# Design review: an antibody Fv against MoaD

The target is the molybdopterin synthase subunit MoaD from Rhodospirillales: MARVSFTSHLRKVAPTEAVHIAAGNLGNALEPVFARYPKLRGYVVDEQNRLRKHVVIFLNGERLAAADWPSHLVDEDDEIHVLQALSGG

The starting antibody Fv is: VH: EVKLEESGGGLVQPGGSMKLSCATSGFKLKHYYMDWVRQSPEKGLEWVAEIQPEKHGGATYYAESVKGRFTISRDDSKRRVYLQMNTLRAEDTGIYYCTGKLPYFNPLQYWGQGTLVTVSA VL: DVVMTQTPLSLPVSLGNQASISCRSSQSLLDSDGDTYLHWYLQKPGQSPKLLIYKVSDLDSGVPDRFSGSGSGTDFTLKISRVEAEDLGVYFCSQSLEHPLTFGSGTKLEIK

A model of the two together, with the target as the first chain:
Amino acid sequence: MARVSFTSHLRKVAPTEAVHIAAGNLGNALEPVFARYPKLRGYVVDEQNRLRKHVVIFLNGERLAAADWPSHLVDEDDEIHVLQALSGG
Amino acid sequence: EVKLEESGGGLVQPGGSMKLSCATSGFKLKHYYMDWVRQSPEKGLEWVAEIQPEKHGGATYYAESVKGRFTISRDDSKRRVYLQMNTLRAEDTGIYYCTGKLPYFNPLQYWGQGTLVTVSA
Amino acid sequence: DVVMTQTPLSLPVSLGNQASISCRSSQSLLDSDGDTYLHWYLQKPGQSPKLLIYKVSDLDSGVPDRFSGSGSGTDFTLKISRVEAEDLGVYFCSQSLEHPLTFGSGTKLEIK
Repeated sequence: MARVSFTSHLRKVAPTEAVHIAAGNLGNALEPVFARYPKLRGYVVDEQNRLRKHVVIFLNGERLAAADWPSHLVDEDDEIHVLQALSGG
Repeated sequence: EVKLEESGGGLVQPGGSMKLSCATSGFKLKHYYMDWVRQSPEKGLEWVAEIQPEKHGGATYYAESVKGRFTISRDDSKRRVYLQMNTLRAEDTGIYYCTGKLPYFNPLQYWGQGTLVTVSA
Repeated sequence: DVVMTQTPLSLPVSLGNQASISCRSSQSLLDSDGDTYLHWYLQKPGQSPKLLIYKVSDLDSGVPDRFSGSGSGTDFTLKISRVEAEDLGVYFCSQSLEHPLTFGSGTKLEIK
């Protein structure tokens, strides 16, 4: 399993603890999380499943390009962080 | 489950040598900066050494108090980090923690349980 | 080296009350990337330190919302809005802006 953590700034709609997700395409792996936290999806992606402008995903400490996010592969024990980028805007 | 487990501590005479090992599991070691931090009643928490991931150059850094005496190393394929300690002094006594951090986040995210090193005559 | 100074060194508090811990650094912890590299760790009795707050105000996963961090530059504060028994331990601030990484001397939170 990989792990995903959401910034504490999203706690009103997101899990407060790291959540285990399956290895595979990140978009597919996050679907059970979005299903369990239905308001979370709208804070992370738009209606066309593109990352919101101020949302950044890190994979093992490296920023993931926004265009790559749903198809990027995650492996066992990968560490994923979903943040809101406040400093650029 | 993330685990960092230090081993190799114990009692050693001044001037002696000791090698600490940190076994890791539940995370991909190759992405992590790995640090040793020690704790004593006299000095509190004291950073000792850091080794960067190979993909970031593999650089090592040492506290001035241990330069030339300690060597940090890693074996990502075996999921281990090491601290070779030579010419040990009484002031090196303490609990040694293996710790890990990711580049962007930069805090010491993961900590082991610690292994006690006692340097005494 | 960046010196980290914590006050108070001991903080007795009644359960349910607020606690506040100060940390000051000898130089600004603000980096050119716009982030401030000040972190808080909690060491509960008999345990190793654990990350609590990173980059001033971001709670680590699983850390309760009663914890908050604030500050900028050289002056930082950790607050616990309603202290619980599980919050007992020693709180350390730390900087990771530059080597050597340095820590405050700790603040021991005690129930009175």

All structures and binding outcomes here come from computation, not measurement. Residues are numbered sequentially along each chain, not by an antibody scheme.

## The site

The Fv lies across the target's strands and adjoining loops. In the starting model, heavy-chain K28 pairs with target D75 and D78, H31 hydrogen-bonds to target N60, L102 rests against target N60, G61 and E79, and Y110 hydrogen-bonds to that same E79. Light-chain residues 59 to 63 bond to target S8, R11 and T16 through their backbone, while light-chain S61 reaches target S5 and light-chain D65 forms a salt bridge with target R11.

## CDR-H3 and the surface around target G61

Carrying heavy-chain Y104D, the Fv is predicted to be a weaker binder than the starting design. The tyrosine has no consistent contact, and the aspartate only grazes target G61. A negative charge may be unwelcome so near target E62.

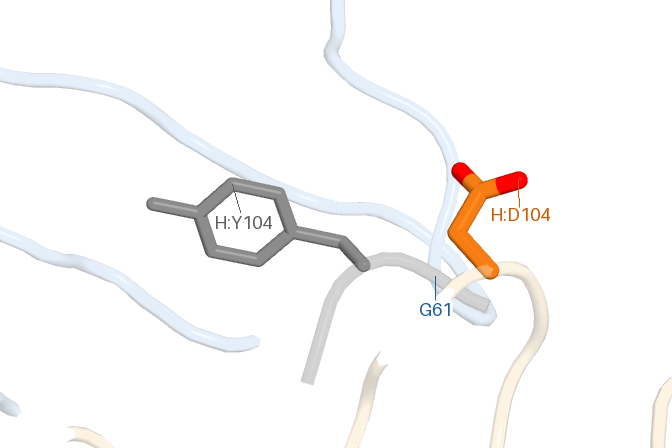
Heavy-chain Y104D near target G61, with the old binder laid onto the new pose; close-ups show the old side chain in gray, the new in orange and target residues in blue. Here and below, any dashes link polar atoms that lie close in one sampled model; a bond that most other predictions lack is treated as absent in the text.

Heavy-chain Y104S leaves the Fv an equally good binder in the prediction. Neither side chain holds a contact. As with aspartate, heavy-chain K28 eases off target D78 and light-chain S61 trades target S5 for the backbone of A18. Those shared shifts cannot explain the different outcomes, which suggests that adding aspartate costs more than removing the ring.

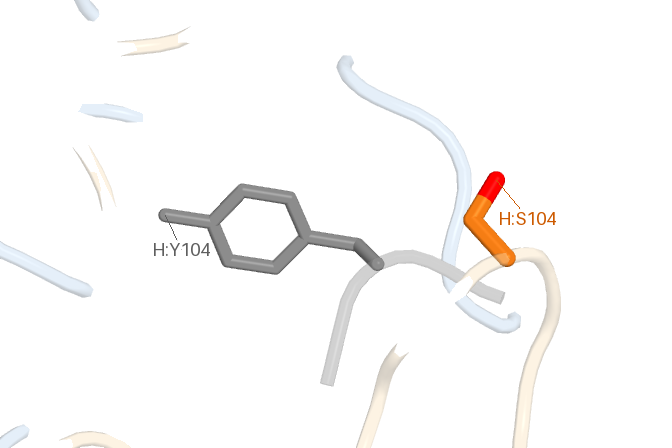
Heavy-chain Y104S, with the old binder laid onto the new pose and no target residue close enough to draw.

Checked in silico, heavy-chain F27S, L102P and Y110F together look like a large downgrade. No reliable pose emerges, so the new contacts are unknown. Proline restricts the backbone where leucine lay against the target, and phenylalanine lacks the hydroxyl that can bond to target E79, but no single cause is isolated.

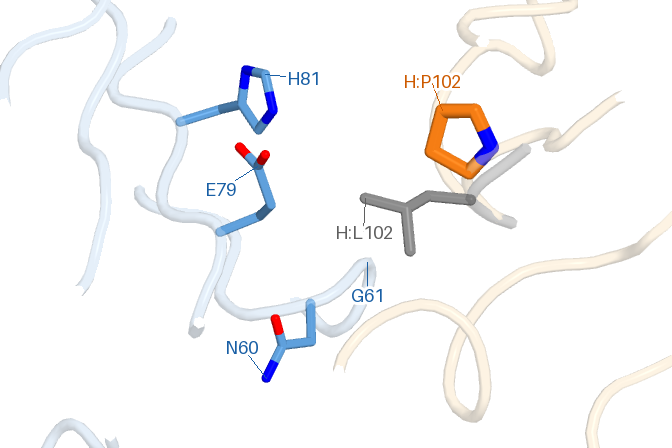
Heavy-chain L102P with target N60, G61, E79 and H81.

With heavy-chain L102H and F105W, the Fv is expected to be a far weaker binder than the best design so far, still the starting one. Again the model cannot place it with confidence. A polar ring at 102 and a larger ring at 105 might disturb CDR-H3, though there are no contacts to confirm this.

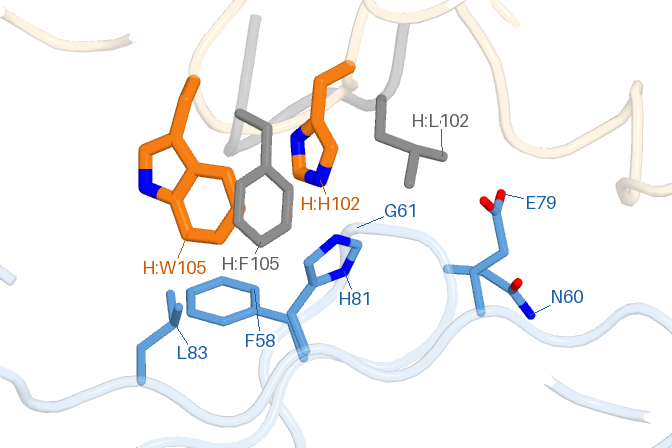
Heavy-chain L102H and F105W with target F58, N60, G61, E79, H81 and L83.

Heavy-chain F27V and L102Y leave predicted binding about level. Valine, like phenylalanine, only brushes the target. Tyrosine keeps leucine's packing and adds a hydrogen bond to target E79, so position 102 apparently has room for a ring. That gain may be offset as heavy-chain H31 loses its bond to target N60 and heavy-chain K28 stops packing against target D77 and D78.

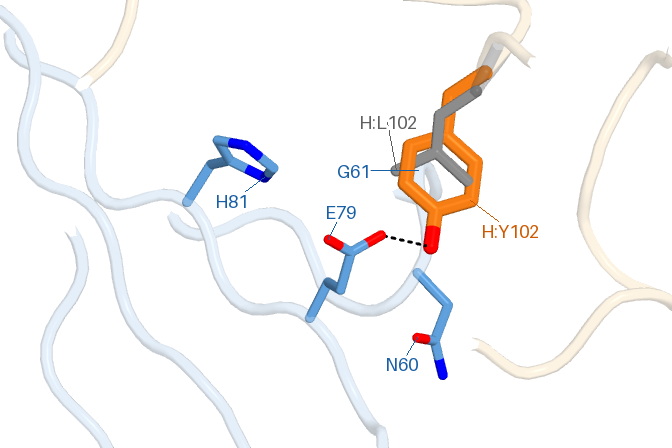
Heavy-chain L102Y with target N60, G61, E79 and H81.

## CDR-H1, CDR-L2 and the target's charged edges

In silico, heavy-chain F27R with light-chain D58Y looks like a wash. The arginine forms a salt bridge with target E79 but sits against the like charge of target R3, which loses its bond to the heavy-chain G26 backbone. The tyrosine leans on target H9, which aspartate only skimmed. Gains and losses plausibly cancel.

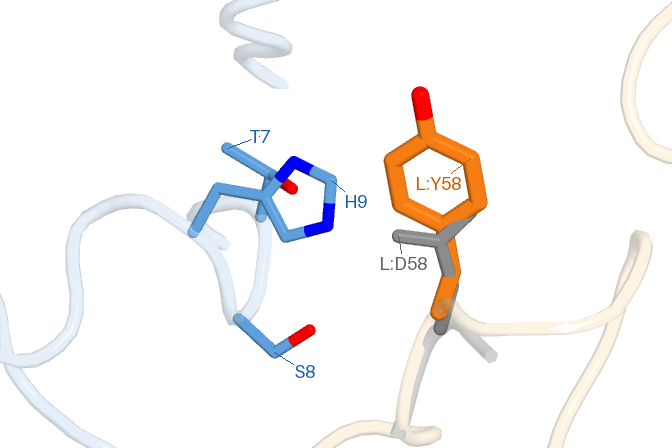
Light-chain D58Y with target T7, S8 and H9.

Carrying heavy-chain K28L, the Fv is predicted to be a weaker binder than the best design so far. Leucine still touches target D77 but cannot replace lysine's salt bridges to target D75 and D78. The likely lesson is that this acidic loop needs a positive partner, and a hydrocarbon side chain does not suffice.

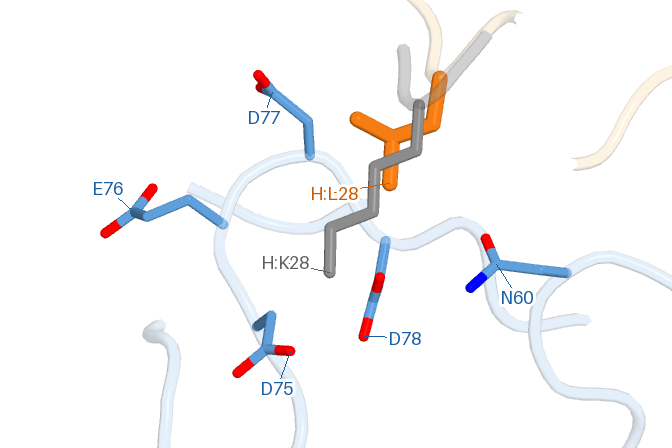
Heavy-chain K28L with target N60 and D75 to D78.

Heavy-chain G26V leaves an equally good binder by computation. The hydrogen bond to target R3 comes from the backbone, so valine keeps it. Heavy-chain R79 gains a salt bridge to target D77 while heavy-chain K28 loses packing on that loop, with no evident net benefit.

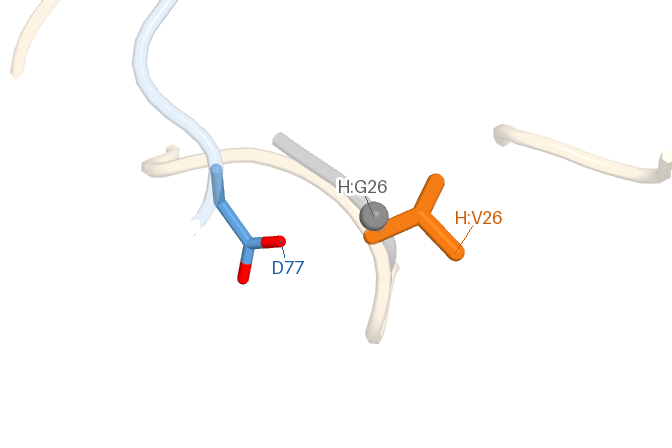
Heavy-chain G26V with target D77.

Modelled together, heavy-chain Y104I and light-chain S57D and L59F amount to a downgrade. Isoleucine gains packing on target F58 and G61, aspartate stays at the fringe of target S8 and H9, and phenylalanine reproduces leucine's contacts with target S8 and R11. However, light-chain D65 loses its salt bridge to target R11. That may outweigh the new packing, though the responsible substitution is unclear.

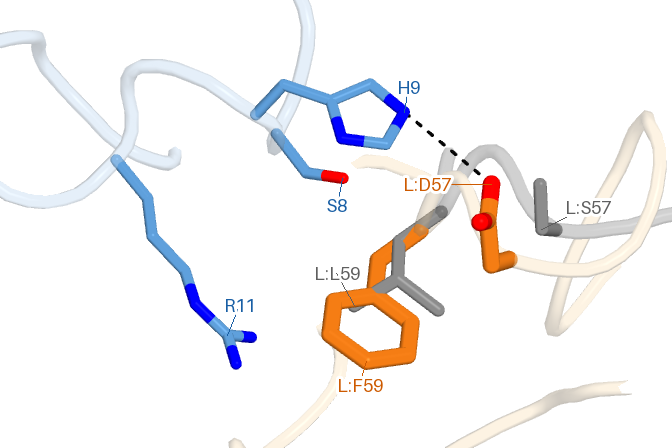
Light-chain L59F and S57D with target S8, H9 and R11.

With light-chain S61E, the Fv is expected to be no different a binder from the best design so far. Serine bonds to target S5 and packs against E17, whereas the longer glutamate makes only glancing contact. Heavy-chain Y32 settles against target E79, perhaps compensating.

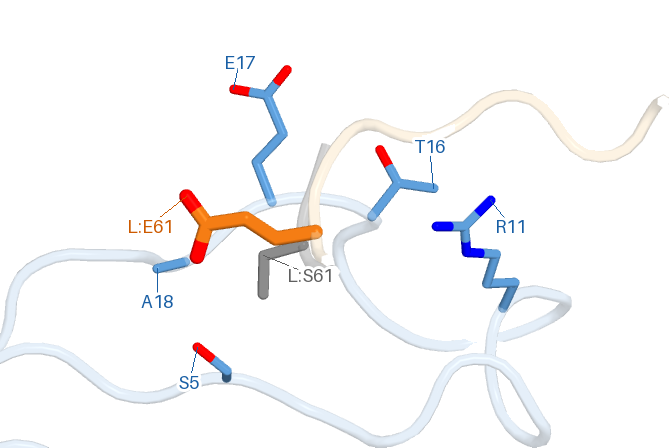
Light-chain S61E with target S5, R11, T16, E17 and A18.

## Polar contacts at target E79, N60 and the S8 loop

Heavy-chain Y32S and Y110L leave the Fv a weaker predicted binder. Y32 lightly touches target E79 and Y110 hydrogen-bonds to it, but neither replacement keeps a contact. Leaving that carboxylate without either tyrosine is a reasonable explanation for the pair's effect.

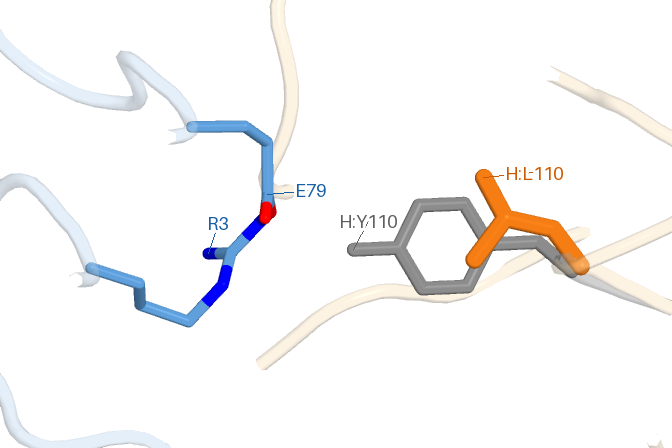
Heavy-chain Y110L with target R3 and E79.

Checked in silico, heavy-chain F105Q with light-chain D58H looks like a severe downgrade. The model yields no trustworthy pose. Neither original residue has a firm contact in the starting design, so the contacts do not explain the size of the loss.

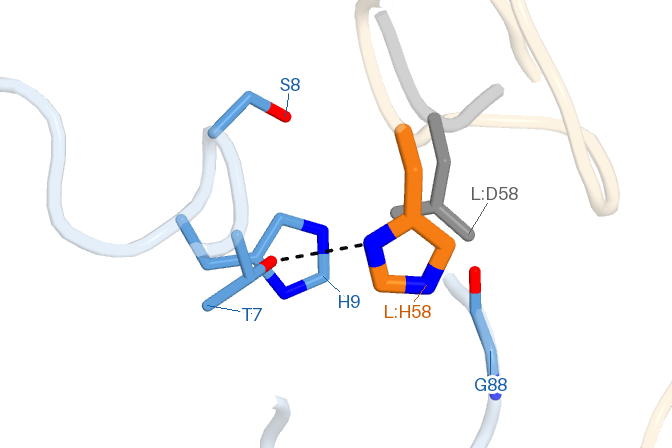
Light-chain D58H with target T7, S8, H9 and G88.

Carrying heavy-chain H31L and light-chain S61T, the Fv is computed to be a weaker binder than the best design so far. Leucine still packs on target N60 and threonine on target S5 and E17, but the hydrogen bonds to N60 and S5 are gone. Mere contact seems a poor substitute for those bonds, although the two effects cannot be separated.

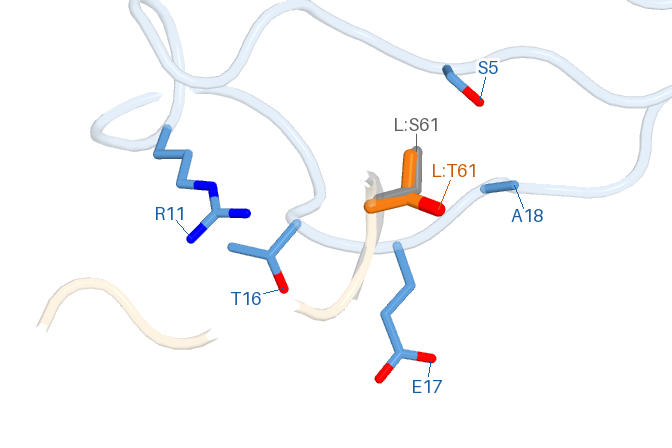
Light-chain S61T with target S5, R11, T16, E17 and A18.

## CDR-H3, CDR-L2 and the target's strands and loops

Heavy-chain P107D leaves the Fv a stronger predicted binder, and this candidate becomes the best design so far. Neither residue holds a target contact, so the effect is presumably indirect. In this design heavy-chain Y104 packs on target F58 and L83, and heavy-chain F105 on target F58, G61, H81 and L83, though neither has steady contacts at the start. Replacing proline may let CDR-H3 settle onto the strands.

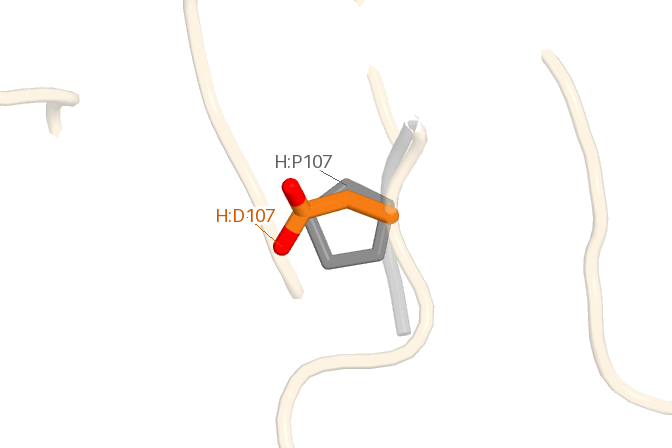
Heavy-chain P107D, with no target residue close enough to draw.

Modelled on that background, heavy-chain Y104D with F105Q looks like a downgrade. Aspartate gives up the tyrosine's packing. Glutamine stays against target F58 and H81 and bonds to H81, but no longer covers G61 or L83. Heavy-chain H56 also loses a hydrogen bond to target E62. One new polar bond apparently cannot repay the loss of two rings on this largely hydrophobic patch.

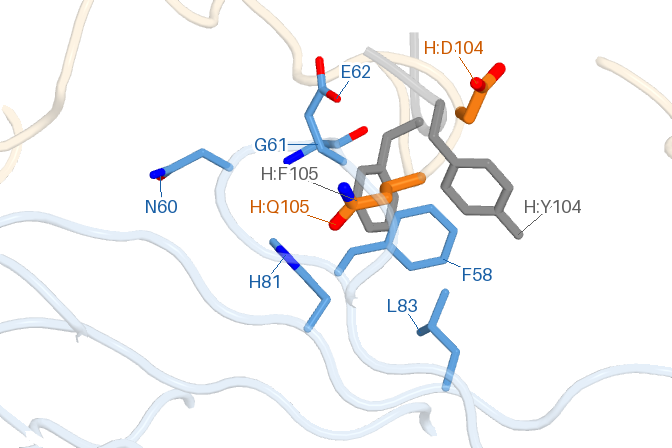
Heavy-chain F105Q and Y104D with target F58, N60, G61, E62, H81 and L83.

With heavy-chain Q109R and light-chain D58E and E98Q added to the P107D design, the Fv is expected to be a stronger binder, and all three are carried forward. Where aspartate only skimmed the target, the longer glutamate hydrogen-bonds to target T7, S8 and H9, including the S8 backbone. R109 only brushes target E79 and H81, and position 98 has no steady contact either way. The glutamate's reach is the most visible explanation, but it is not tested alone.

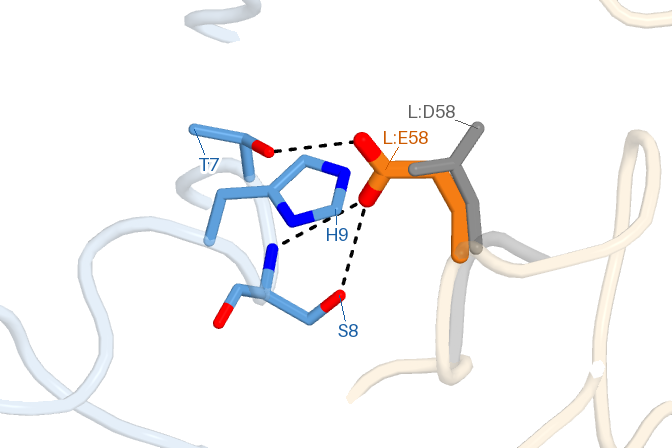
Light-chain D58E with target T7, S8 and H9.

Heavy-chain Y104N and light-chain S61D leave the Fv a stronger predicted binder than the best design so far, and both are kept. Asparagine gives up target L83 but stays against F58 and bonds to the backbone of G61, perhaps because its amide can donate a hydrogen bond where aspartate cannot. D61 keeps the bond to target S5 and extends its packing from E17 to A18. Light-chain S57 takes over the bond to target H9 from light-chain E58. Either substitution, or both, could account for the gain.

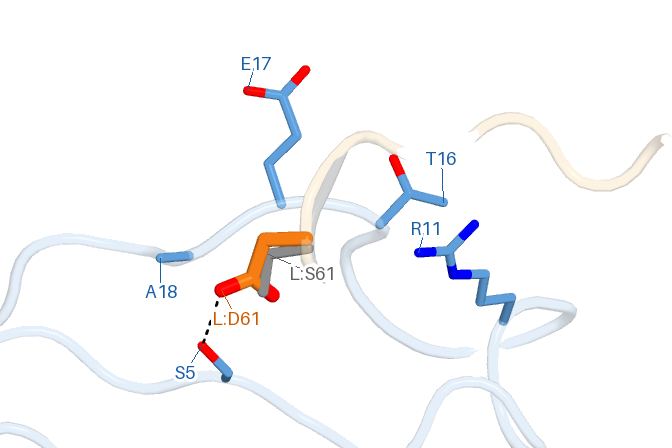
Light-chain S61D with target S5, R11, T16, E17 and A18.

## The whole interface

That candidate is the best overall: VH: EVKLEESGGGLVQPGGSMKLSCATSGFKLKHYYMDWVRQSPEKGLEWVAEIQPEKHGGATYYAESVKGRFTISRDDSKRRVYLQMNTLRAEDTGIYYCTGKLPNFNDLRYWGQGTLVTVSA VL: DVVMTQTPLSLPVSLGNQASISCRSSQSLLDSDGDTYLHWYLQKPGQSPKLLIYKVSELDDGVPDRFSGSGSGTDFTLKISRVEAEDLGVYFCSQSLQHPLTFGSGTKLEIK

It carries heavy-chain Y104N, P107D and Q109R and light-chain D58E, S61D and E98Q. It is predicted to bind far better than the starting design, with a confidently modelled interface. In that model, heavy-chain R109 bonds to target H81, and heavy-chain Y32 and Y110 both bond to target E79.

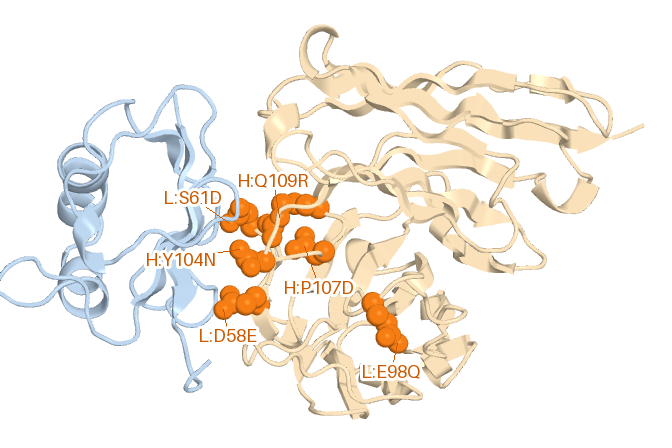
The final complex, with the target in pale blue, the binder in pale orange and side chains that differ from the start as orange spheres.

## What this target wants

On the heavy-chain side, the predictions favor a positive residue at 28 for the target's acidic loop, a hydrogen-bonding side chain at 31 for target N60, and tyrosines at 32 and 110 for target E79. They favor leucine at 102, with tyrosine apparently tolerated, and phenylalanine at 105 over target F58, H81 and L83. A neutral amide at 104 suits the target G61 backbone. Aspartate in place of proline at 107 is the only predicted gain traced to a single substitution.

On the light-chain side, they favor glutamate at 58 for the target's T7 to H9 loop and a short hydrogen-bonding residue at 61, with aspartate in the best design. The backbone bonds from residues 59 to 63 and the salt bridge from D65 to target R11 appear worth preserving.

The predictions argue against aspartate at heavy-chain 104 and against leucine replacing a charged or hydrogen-bonding contact. Proline or histidine at heavy-chain 102, tryptophan or glutamine at heavy-chain 105, and histidine at light-chain 58 also call for caution: each appears in a candidate predicted to bind far more weakly, though always alongside other substitutions.